# Reading mutations in a nanobody against a plasmid stabilization protein

The target is a bacterial plasmid stabilization protein, or possibly one domain of it. The site combines its N-terminal strand with the helices and loops that follow.

Target sequence: MLSLDLTKDACKFWRSLDSKQYKQISNKILSLLEDPAPSDLKALQGNDQNFFRVDVGEFRIIYRIEASTLKLALIGRRNDDTVYKQFKRKY

Starting nanobody (VHH): EVQLVESGGGLVQTGGSLRLSCTASGSIFDFLYMGWYRQVPGTQYELVAGIFDRGVIKYEDSVKGRFTISRDNAKNTLYLQMNSLKPEDTGMYYCAGYLISRNRMSWGQGTQVTVSS

Computed backbone of the complex, before any changes:
């Protein structure tokens, strides 16, 4: 079982969601802690620092695995360039 | 430096019950998530039950209907009521929590649960 590390922005976005969406994200995060390489994961393009993405409903989670930690870099809406722009500014 | 301290483990016969407690010591903070994990001998850690600050609860399938997770925010204590215990429930049980102010998980040192046939 991996430990969890959220960025402040990811935590804030997650806590801002309505009850249904909060549950969607919460369930996905727990499943990633059990299996961080699910069948629907995608590597981010380019020579990145081993970041992956998974989609959950209308949302996208960008994360990486470091030692025994699931590091969630970003949670955002999958159809919004904001998720990609935020990731690019940090990485 | 928040410490999570588990208690309530022990030896019990099949069909018995135990109540685990996990209390945060030191500074008291808001937890986004708290959960119980177990390591069954010869296996990896598995989530037993988790609860989020907005009341979303998840149970591992094999404990549904038998175990109940709850949290008393006034006492900063997480509970796991374990009923109808089976030998397969034997393991070291860990309390874990994600503290918002630290943006990372904290883990307790564990409490042993042993279910004899």

Binding has not been measured: every structure and outcome here comes from a computer model. Numbering runs sequentially along each chain and follows no antibody scheme.

Each candidate mutates the template, the best binder so far, and replaces it only if predicted to do better.

## Candidate 1

The binder's CDR3 takes two mutations, asparagine 103 to arginine and methionine 105 to leucine. Asn103 only grazes target Asp5, Leu6 and Lys8. Met105 rests on target Ser3 and Leu4, with a backbone hydrogen bond to the latter. What follows for target engagement?

Prediction: Probably stronger engagement, and this becomes the template. Arg103 forms a salt bridge with target Asp5 and hydrogen-bonds to the Leu6 backbone, while Leu105 makes only light contact. Binder Leu47 leaves target Leu30, and binder Tyr98 leaves Asp5. Arginine's new bonds may explain the gain, but the mutations are not tested separately.

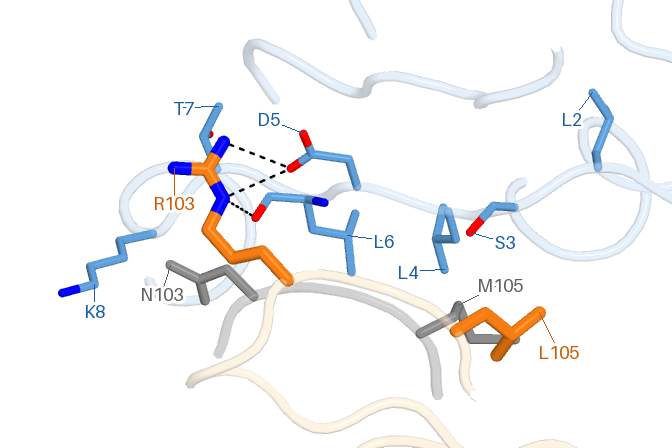
Asparagine 103 to arginine and methionine 105 to leucine beside target Leu2 through Lys8, with old side chains gray, new ones orange and target residues blue. Throughout, dashed lines are the polar contacts of just the one model drawn; a bond that most other predictions lack is treated as absent in the text.

## Candidate 2

Binder Asp30, in CDR1, just brushes target Arg15. Is aspartate 30 to tyrosine bad news for binding?

Prediction: No, the news is neutral, and the template stays. Tyr30 is equally peripheral, which suggests that neither charge nor ring matters much here.

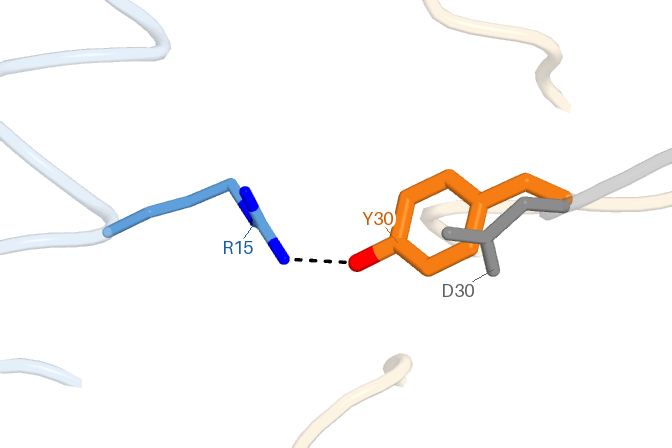
Aspartate 30 to tyrosine beside target Arg15.

## Candidate 3

Binder Lys58, in CDR2, lies against target Leu30. Binder Tyr98, in CDR3, contacts target Leu4 and Leu6 and hydrogen-bonds to the Leu6 backbone. What do lysine 58 to arginine and tyrosine 98 to lysine together do to affinity?

Prediction: They lower it sharply, and the model cannot place the binder reliably. A charge at 98 may sit badly among leucines, though either mutation could be responsible.

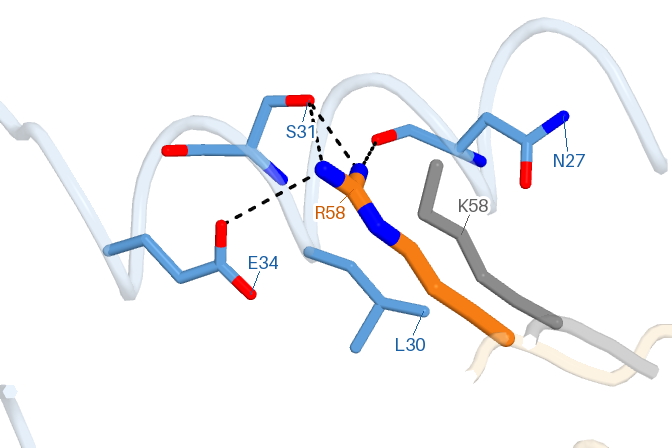
Lysine 58 to arginine near target Asn27, Leu30, Ser31 and Glu34.

## Candidate 4

Binder Arg103 pairs with target Asp5 and hydrogen-bonds to the Leu6 backbone. Does arginine 103 to tyrosine reduce affinity?

Prediction: Yes, affinity seems to decrease. Tyr103 settles against target Lys8 and Cys11, and binder Leu47 regains target Leu30. This packing apparently cannot replace arginine's polar bonds.

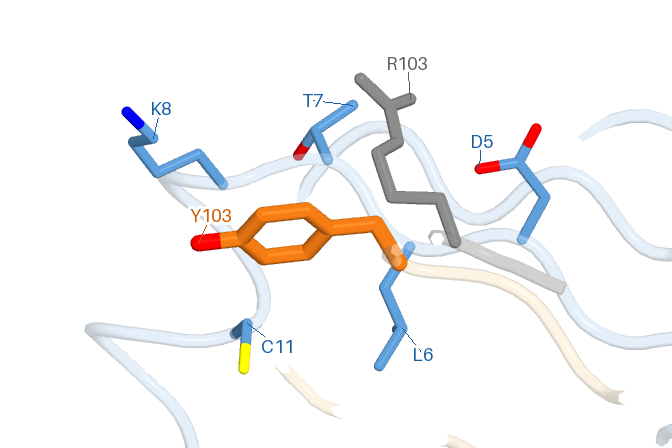
Arginine 103 to tyrosine beside target Asp5 through Lys8 and Cys11.

## Candidate 5

Binder Arg54, in CDR2, hydrogen-bonds to the backbone of target Arg15 and Leu17 and leans on Tyr22. Predict the consequence of arginine 54 to histidine for engagement.

Prediction: Probably much weaker engagement, with no dependable binding geometry. Arginine can donate hydrogen bonds to several carbonyls at once, and the shorter histidine likely cannot reach them.

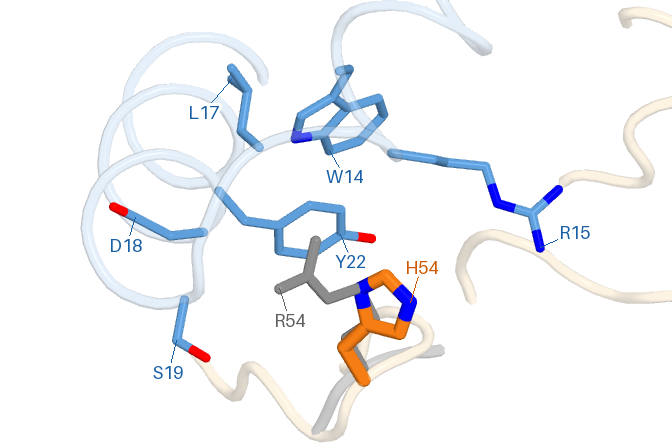
Arginine 54 to histidine near target Trp14, Arg15, Leu17 and Tyr22.

## Candidate 6

Binder Phe52, in CDR2, nestles among target Trp14, Tyr22, Ser26 and Leu30. Is phenylalanine 52 to isoleucine bad news for binding?

Prediction: Yes, binding suffers badly, and the binder's placement becomes uncertain. Isoleucine is hydrophobic too, but this partly aromatic patch may need a broad, flat ring.

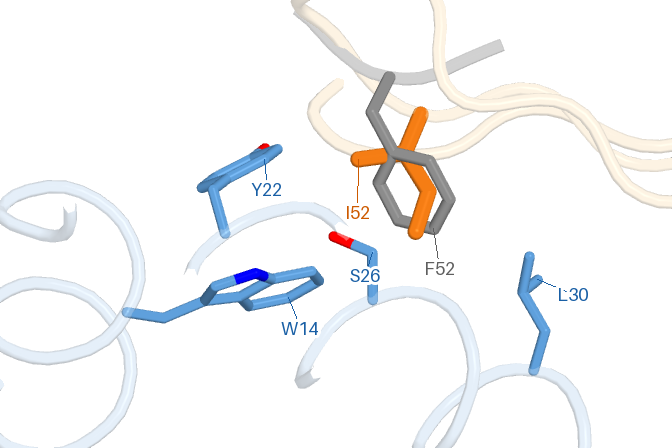
Phenylalanine 52 to isoleucine among target Trp14, Tyr22, Ser26 and Leu30.

## Candidate 7

Binder Phe52 covers the target's Trp14 patch, and binder Arg54 holds the nearby target backbone. What do phenylalanine 52 to leucine and arginine 54 to asparagine do to affinity?

Prediction: They lower it greatly, leaving no trustworthy model of the complex. Losing the ring, arginine's reach or both could account for this.

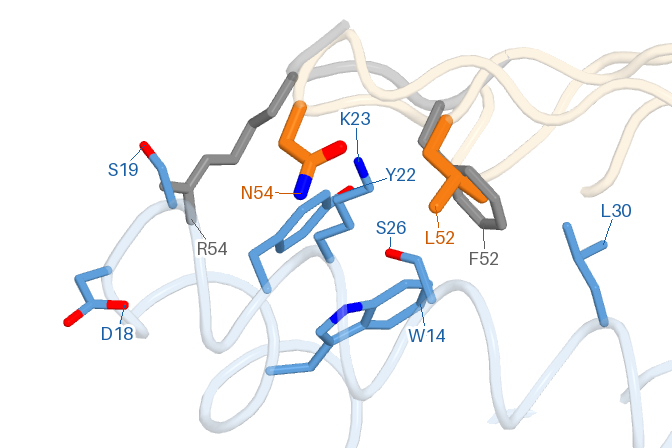
Phenylalanine 52 to leucine and arginine 54 to asparagine, overlaid on the template's pose near target Trp14, Tyr22, Ser26 and Leu30.

## Candidate 8

Binder Tyr98 touches target Leu4 and Leu6 and hydrogen-bonds to the Leu6 backbone. Does tyrosine 98 to isoleucine reduce affinity?

Prediction: No, affinity seems to increase, and this becomes the template. Ile98 keeps only the packing against target Leu6. Binder Arg103 gives up Asp5, salt bridge included, but gains a backbone-to-backbone hydrogen bond with Leu6 and contact with Leu6 and Thr7. A smaller nonpolar residue may let CDR3 lie closer along the target strand.

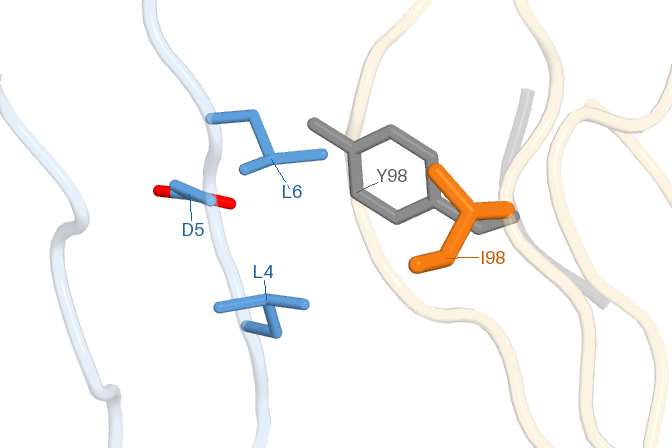
Tyrosine 98 to isoleucine beside target Leu4, Asp5 and Leu6.

## Candidate 9

Binder Arg104, in CDR3, makes a salt bridge with target Asp5. How should arginine 104 to tyrosine affect engagement?

Prediction: Probably weaker engagement. Tyr104 merely skims target Leu4 and Asp5, and binder Lys58 loses target Leu30. The likely cost is the charge pair, which a neutral ring cannot supply.

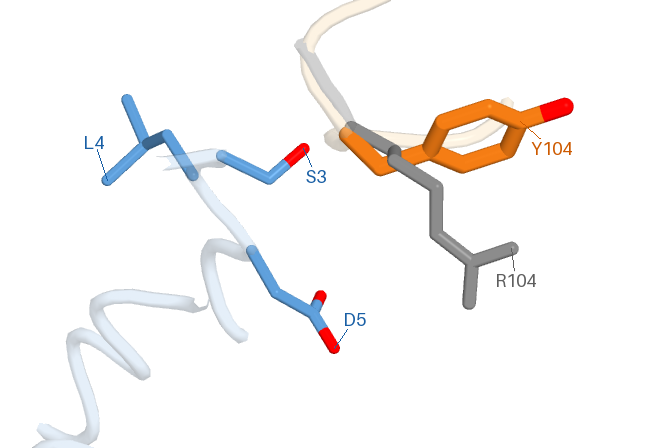
Arginine 104 to tyrosine beside target Ser3, Leu4 and Asp5.

## Candidate 10

Binder Asp53, in CDR2, forms a salt bridge with target Arg15 and a hydrogen bond with Tyr22. Is aspartate 53 to histidine bad news for binding?

Prediction: Yes, binding suffers severely, and no clear docking arrangement emerges. A small carboxylate can serve both partners, whereas histidine is bulkier and lacks the negative charge, which plausibly explains the loss.

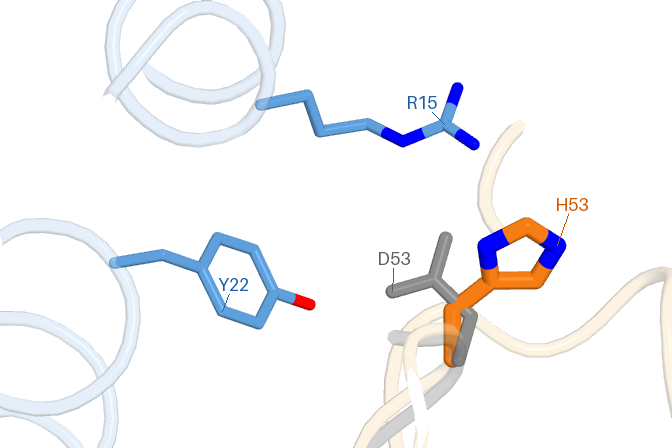
Aspartate 53 to histidine, overlaid on the template's pose beside target Arg15 and Tyr22.

## Candidate 11

Binder Phe52 sits against target Trp14, Tyr22, Ser26 and Leu30. What does phenylalanine 52 to methionine do to affinity?

Prediction: It lowers it steeply. Met52 reaches the same residues, and binder Leu47 even gains target Glu34, so the contacts alone do not explain the drop. A flexible chain may fill the space less well than a rigid ring.

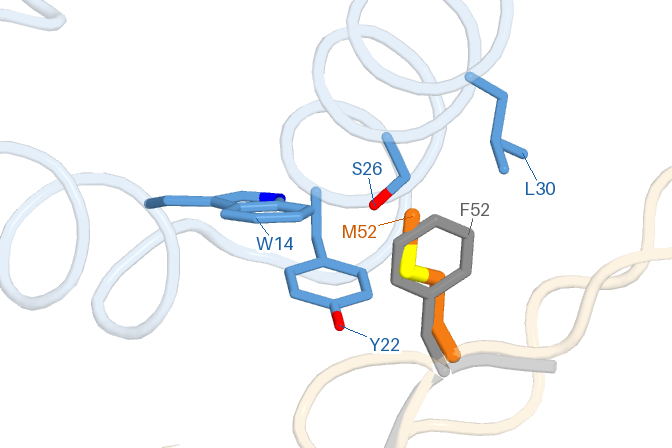
Phenylalanine 52 to methionine among target Trp14, Tyr22, Ser26 and Leu30.

## Candidate 12

Binder Arg54 bonds to the backbone of target Arg15 and Leu17. Binder Arg103 bonds to the Leu6 backbone and lies along target Leu6, Thr7, Lys8 and Cys11. Do arginine 54 to glutamate and arginine 103 to lysine reduce affinity?

Prediction: Yes, affinity seems to fall a long way, with the binder's position unresolved. Glutamate cannot donate hydrogen bonds to carbonyls, and lysine lacks arginine's flat, multiply bonding tip. Their shares of the loss are unknown.

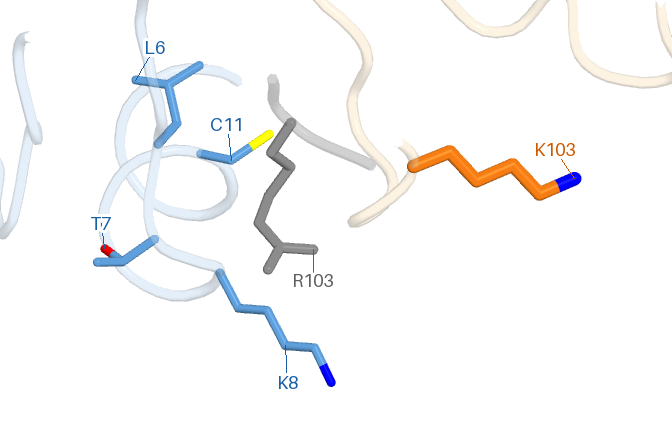
Arginine 103 to lysine, overlaid on the template's pose beside target Leu6, Thr7, Lys8 and Cys11.

## Candidate 13

Binder Arg104 is paired with target Asp5. Predict the consequence of arginine 104 to leucine for engagement.

Prediction: Probably far weaker engagement. Leu104 touches Asp5 without a salt bridge, and the binder shifts on the target. As with tyrosine, the result suggests that this acidic residue wants a charged partner.

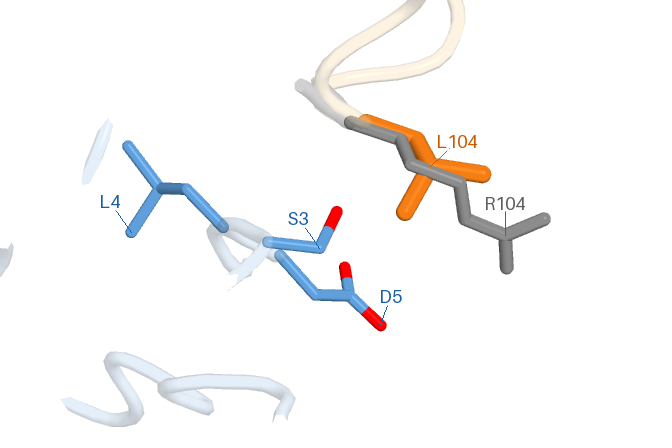
Arginine 104 to leucine beside target Ser3, Leu4 and Asp5.

## Candidate 14

Binder Asp53 links target Arg15 and Tyr22. Is aspartate 53 to phenylalanine bad news for binding?

Prediction: Yes, binding suffers heavily, and the model finds no convincing fit. Phenylalanine can make neither of aspartate's polar bonds and may also crowd the site.

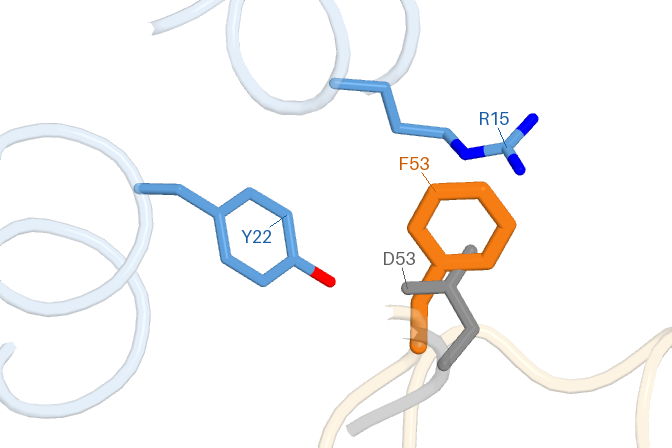
Aspartate 53 to phenylalanine, overlaid on the template's pose beside target Arg15 and Tyr22.

## Candidate 15

Binder Arg103 runs along target Leu6, Thr7, Lys8 and Cys11, bonding to the Leu6 backbone. What does arginine 103 to serine do to affinity?

Prediction: It lowers it drastically, and the complex is poorly defined. Serine is probably too short to cover this surface or reproduce arginine's side-chain bond. Since the template's Arg103 no longer pairs with Asp5, its value appears to extend beyond that salt bridge.

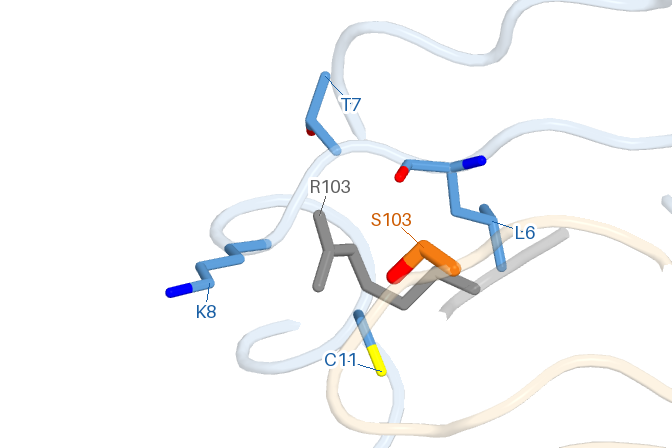
Arginine 103 to serine beside target Leu6, Thr7, Lys8 and Cys11.

## Candidate 16

Binder Leu32, in CDR1, presses on target Trp14 and Arg15, while binder Arg103 follows the stretch from Leu6 to Cys11. Do leucine 32 to histidine and arginine 103 to histidine reduce affinity?

Prediction: Yes, affinity seems to drop sharply, with no reliable placement. Histidine is more polar than leucine and shorter than arginine, so either contact might suffer. This pair cannot establish whether Leu32 matters by itself.

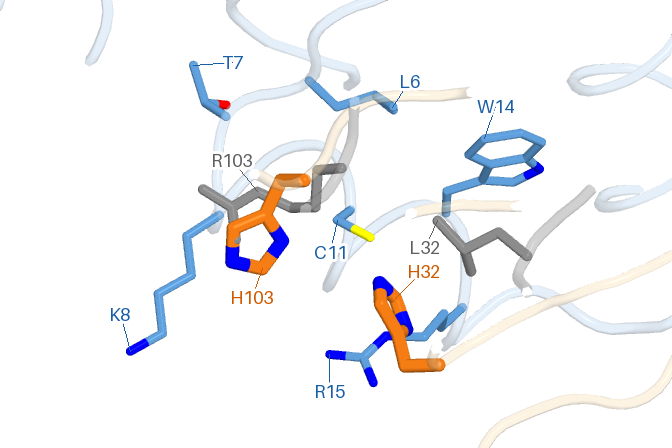
Leucine 32 to histidine and arginine 103 to histidine near target Leu6 through Lys8, Cys11, Trp14 and Arg15.

## Candidate 17

Binder Val56, in CDR2, contacts target Tyr22 and Lys23. What should valine 56 to tyrosine mean for engagement?

Prediction: Probably stronger engagement, and this becomes the template. Tyr56 extends along target Lys23, Ser26 and Asn27 and hydrogen-bonds to Asn27. It gives up Tyr22, and binder Lys58 leaves target Leu30. A ring tipped with a hydroxyl seems to suit this polar helix surface, offering both coverage and a bond.

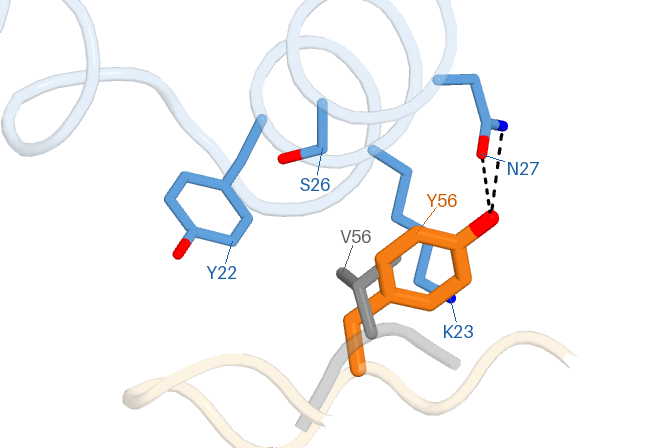
Valine 56 to tyrosine beside target Tyr22, Lys23, Ser26 and Asn27.

## Candidate 18

Binder Phe52 occupies the target's Trp14 patch. Binder Leu105 now rests on target Leu4, and its backbone hydrogen-bonds to Ser3 and Leu4. Are phenylalanine 52 to valine and leucine 105 to glycine bad news for binding?

Prediction: Yes, binding suffers greatly, and the modelled arrangement is unreliable. Earlier results at 52 make valine a suspect, but glycine also removes packing and may loosen CDR3.

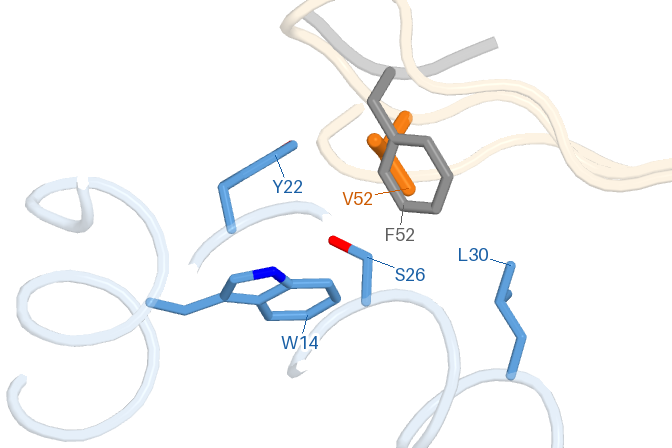
Phenylalanine 52 to valine among target Trp14, Tyr22, Ser26 and Leu30.

## Candidate 19

Binder Arg103 bonds to target Leu6 and contacts Thr7, Lys8 and Cys11, while binder Arg104 pairs with Asp5. What do arginine 103 to valine and arginine 104 to lysine do to affinity?

Prediction: They lower it substantially. Val103 keeps the backbone-to-backbone bond and touches target Leu6 and Cys11, but loses the side-chain bond, Thr7 and Lys8. Lys104 meets Asp5 without a salt bridge, despite its charge. Binder Tyr94 gains target Met1, apparently too little to compensate. Either mutation could drive the decline.

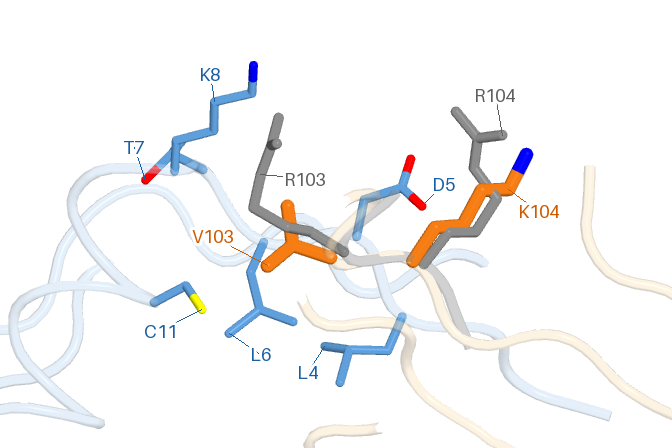
Arginine 103 to valine and arginine 104 to lysine beside target Leu4 through Lys8 and Cys11.

## The resulting design

Candidate 17 is the best overall. It carries valine 56 to tyrosine, tyrosine 98 to isoleucine, asparagine 103 to arginine and methionine 105 to leucine. It is predicted to bind far better than the starting nanobody, though confidence in its interface is only moderate.

Final sequence: EVQLVESGGGLVQTGGSLRLSCTASGSIFDFLYMGWYRQVPGTQYELVAGIFDRGYIKYEDSVKGRFTISRDNAKNTLYLQMNSLKPEDTGMYYCAGILISRRRLSWGQGTQVTVSS

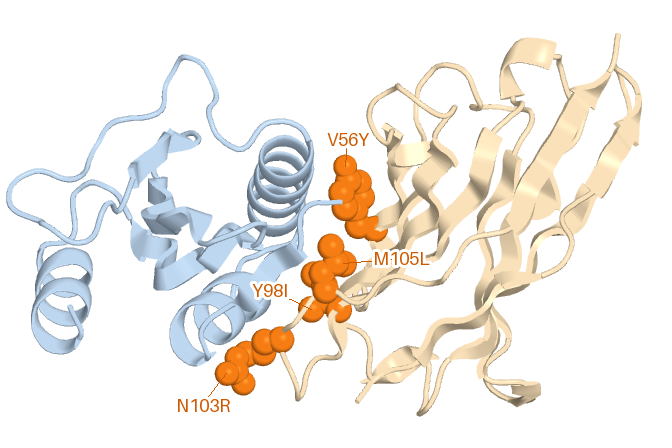
The final complex, with the target pale blue, the binder pale orange and side chains that differ from the start as orange spheres.

## What this target wants

On the target's helices, the predictions favor a closely matched CDR2: an aromatic ring at binder 52 against Trp14, Tyr22, Ser26 and Leu30, a small acid at 53 for Arg15 and Tyr22, and arginine at 54 for the backbone of Arg15 and Leu17. Tyrosine at 56 adds reach to target Asn27.

Along the target's N-terminal strand, they favor arginine at binder 103 for Leu6 through Cys11, arginine at 104 for Asp5, and compact, nonpolar isoleucine at 98. Binder Leu105 pairs its backbone with target Leu4, but its side chain is never tested alone. Neither are binder Leu32, Tyr33, Tyr45, Ile100 and Trp107, which supply further packing. Binder position 30 appears to tolerate change.

The predictions argue against nonaromatic substitutes at 52, bulky uncharged residues at 53, and replacing arginine at 54, 103 or 104. Here, keeping a residue's general class, or even its list of neighbors, is no guarantee of keeping its predicted affinity.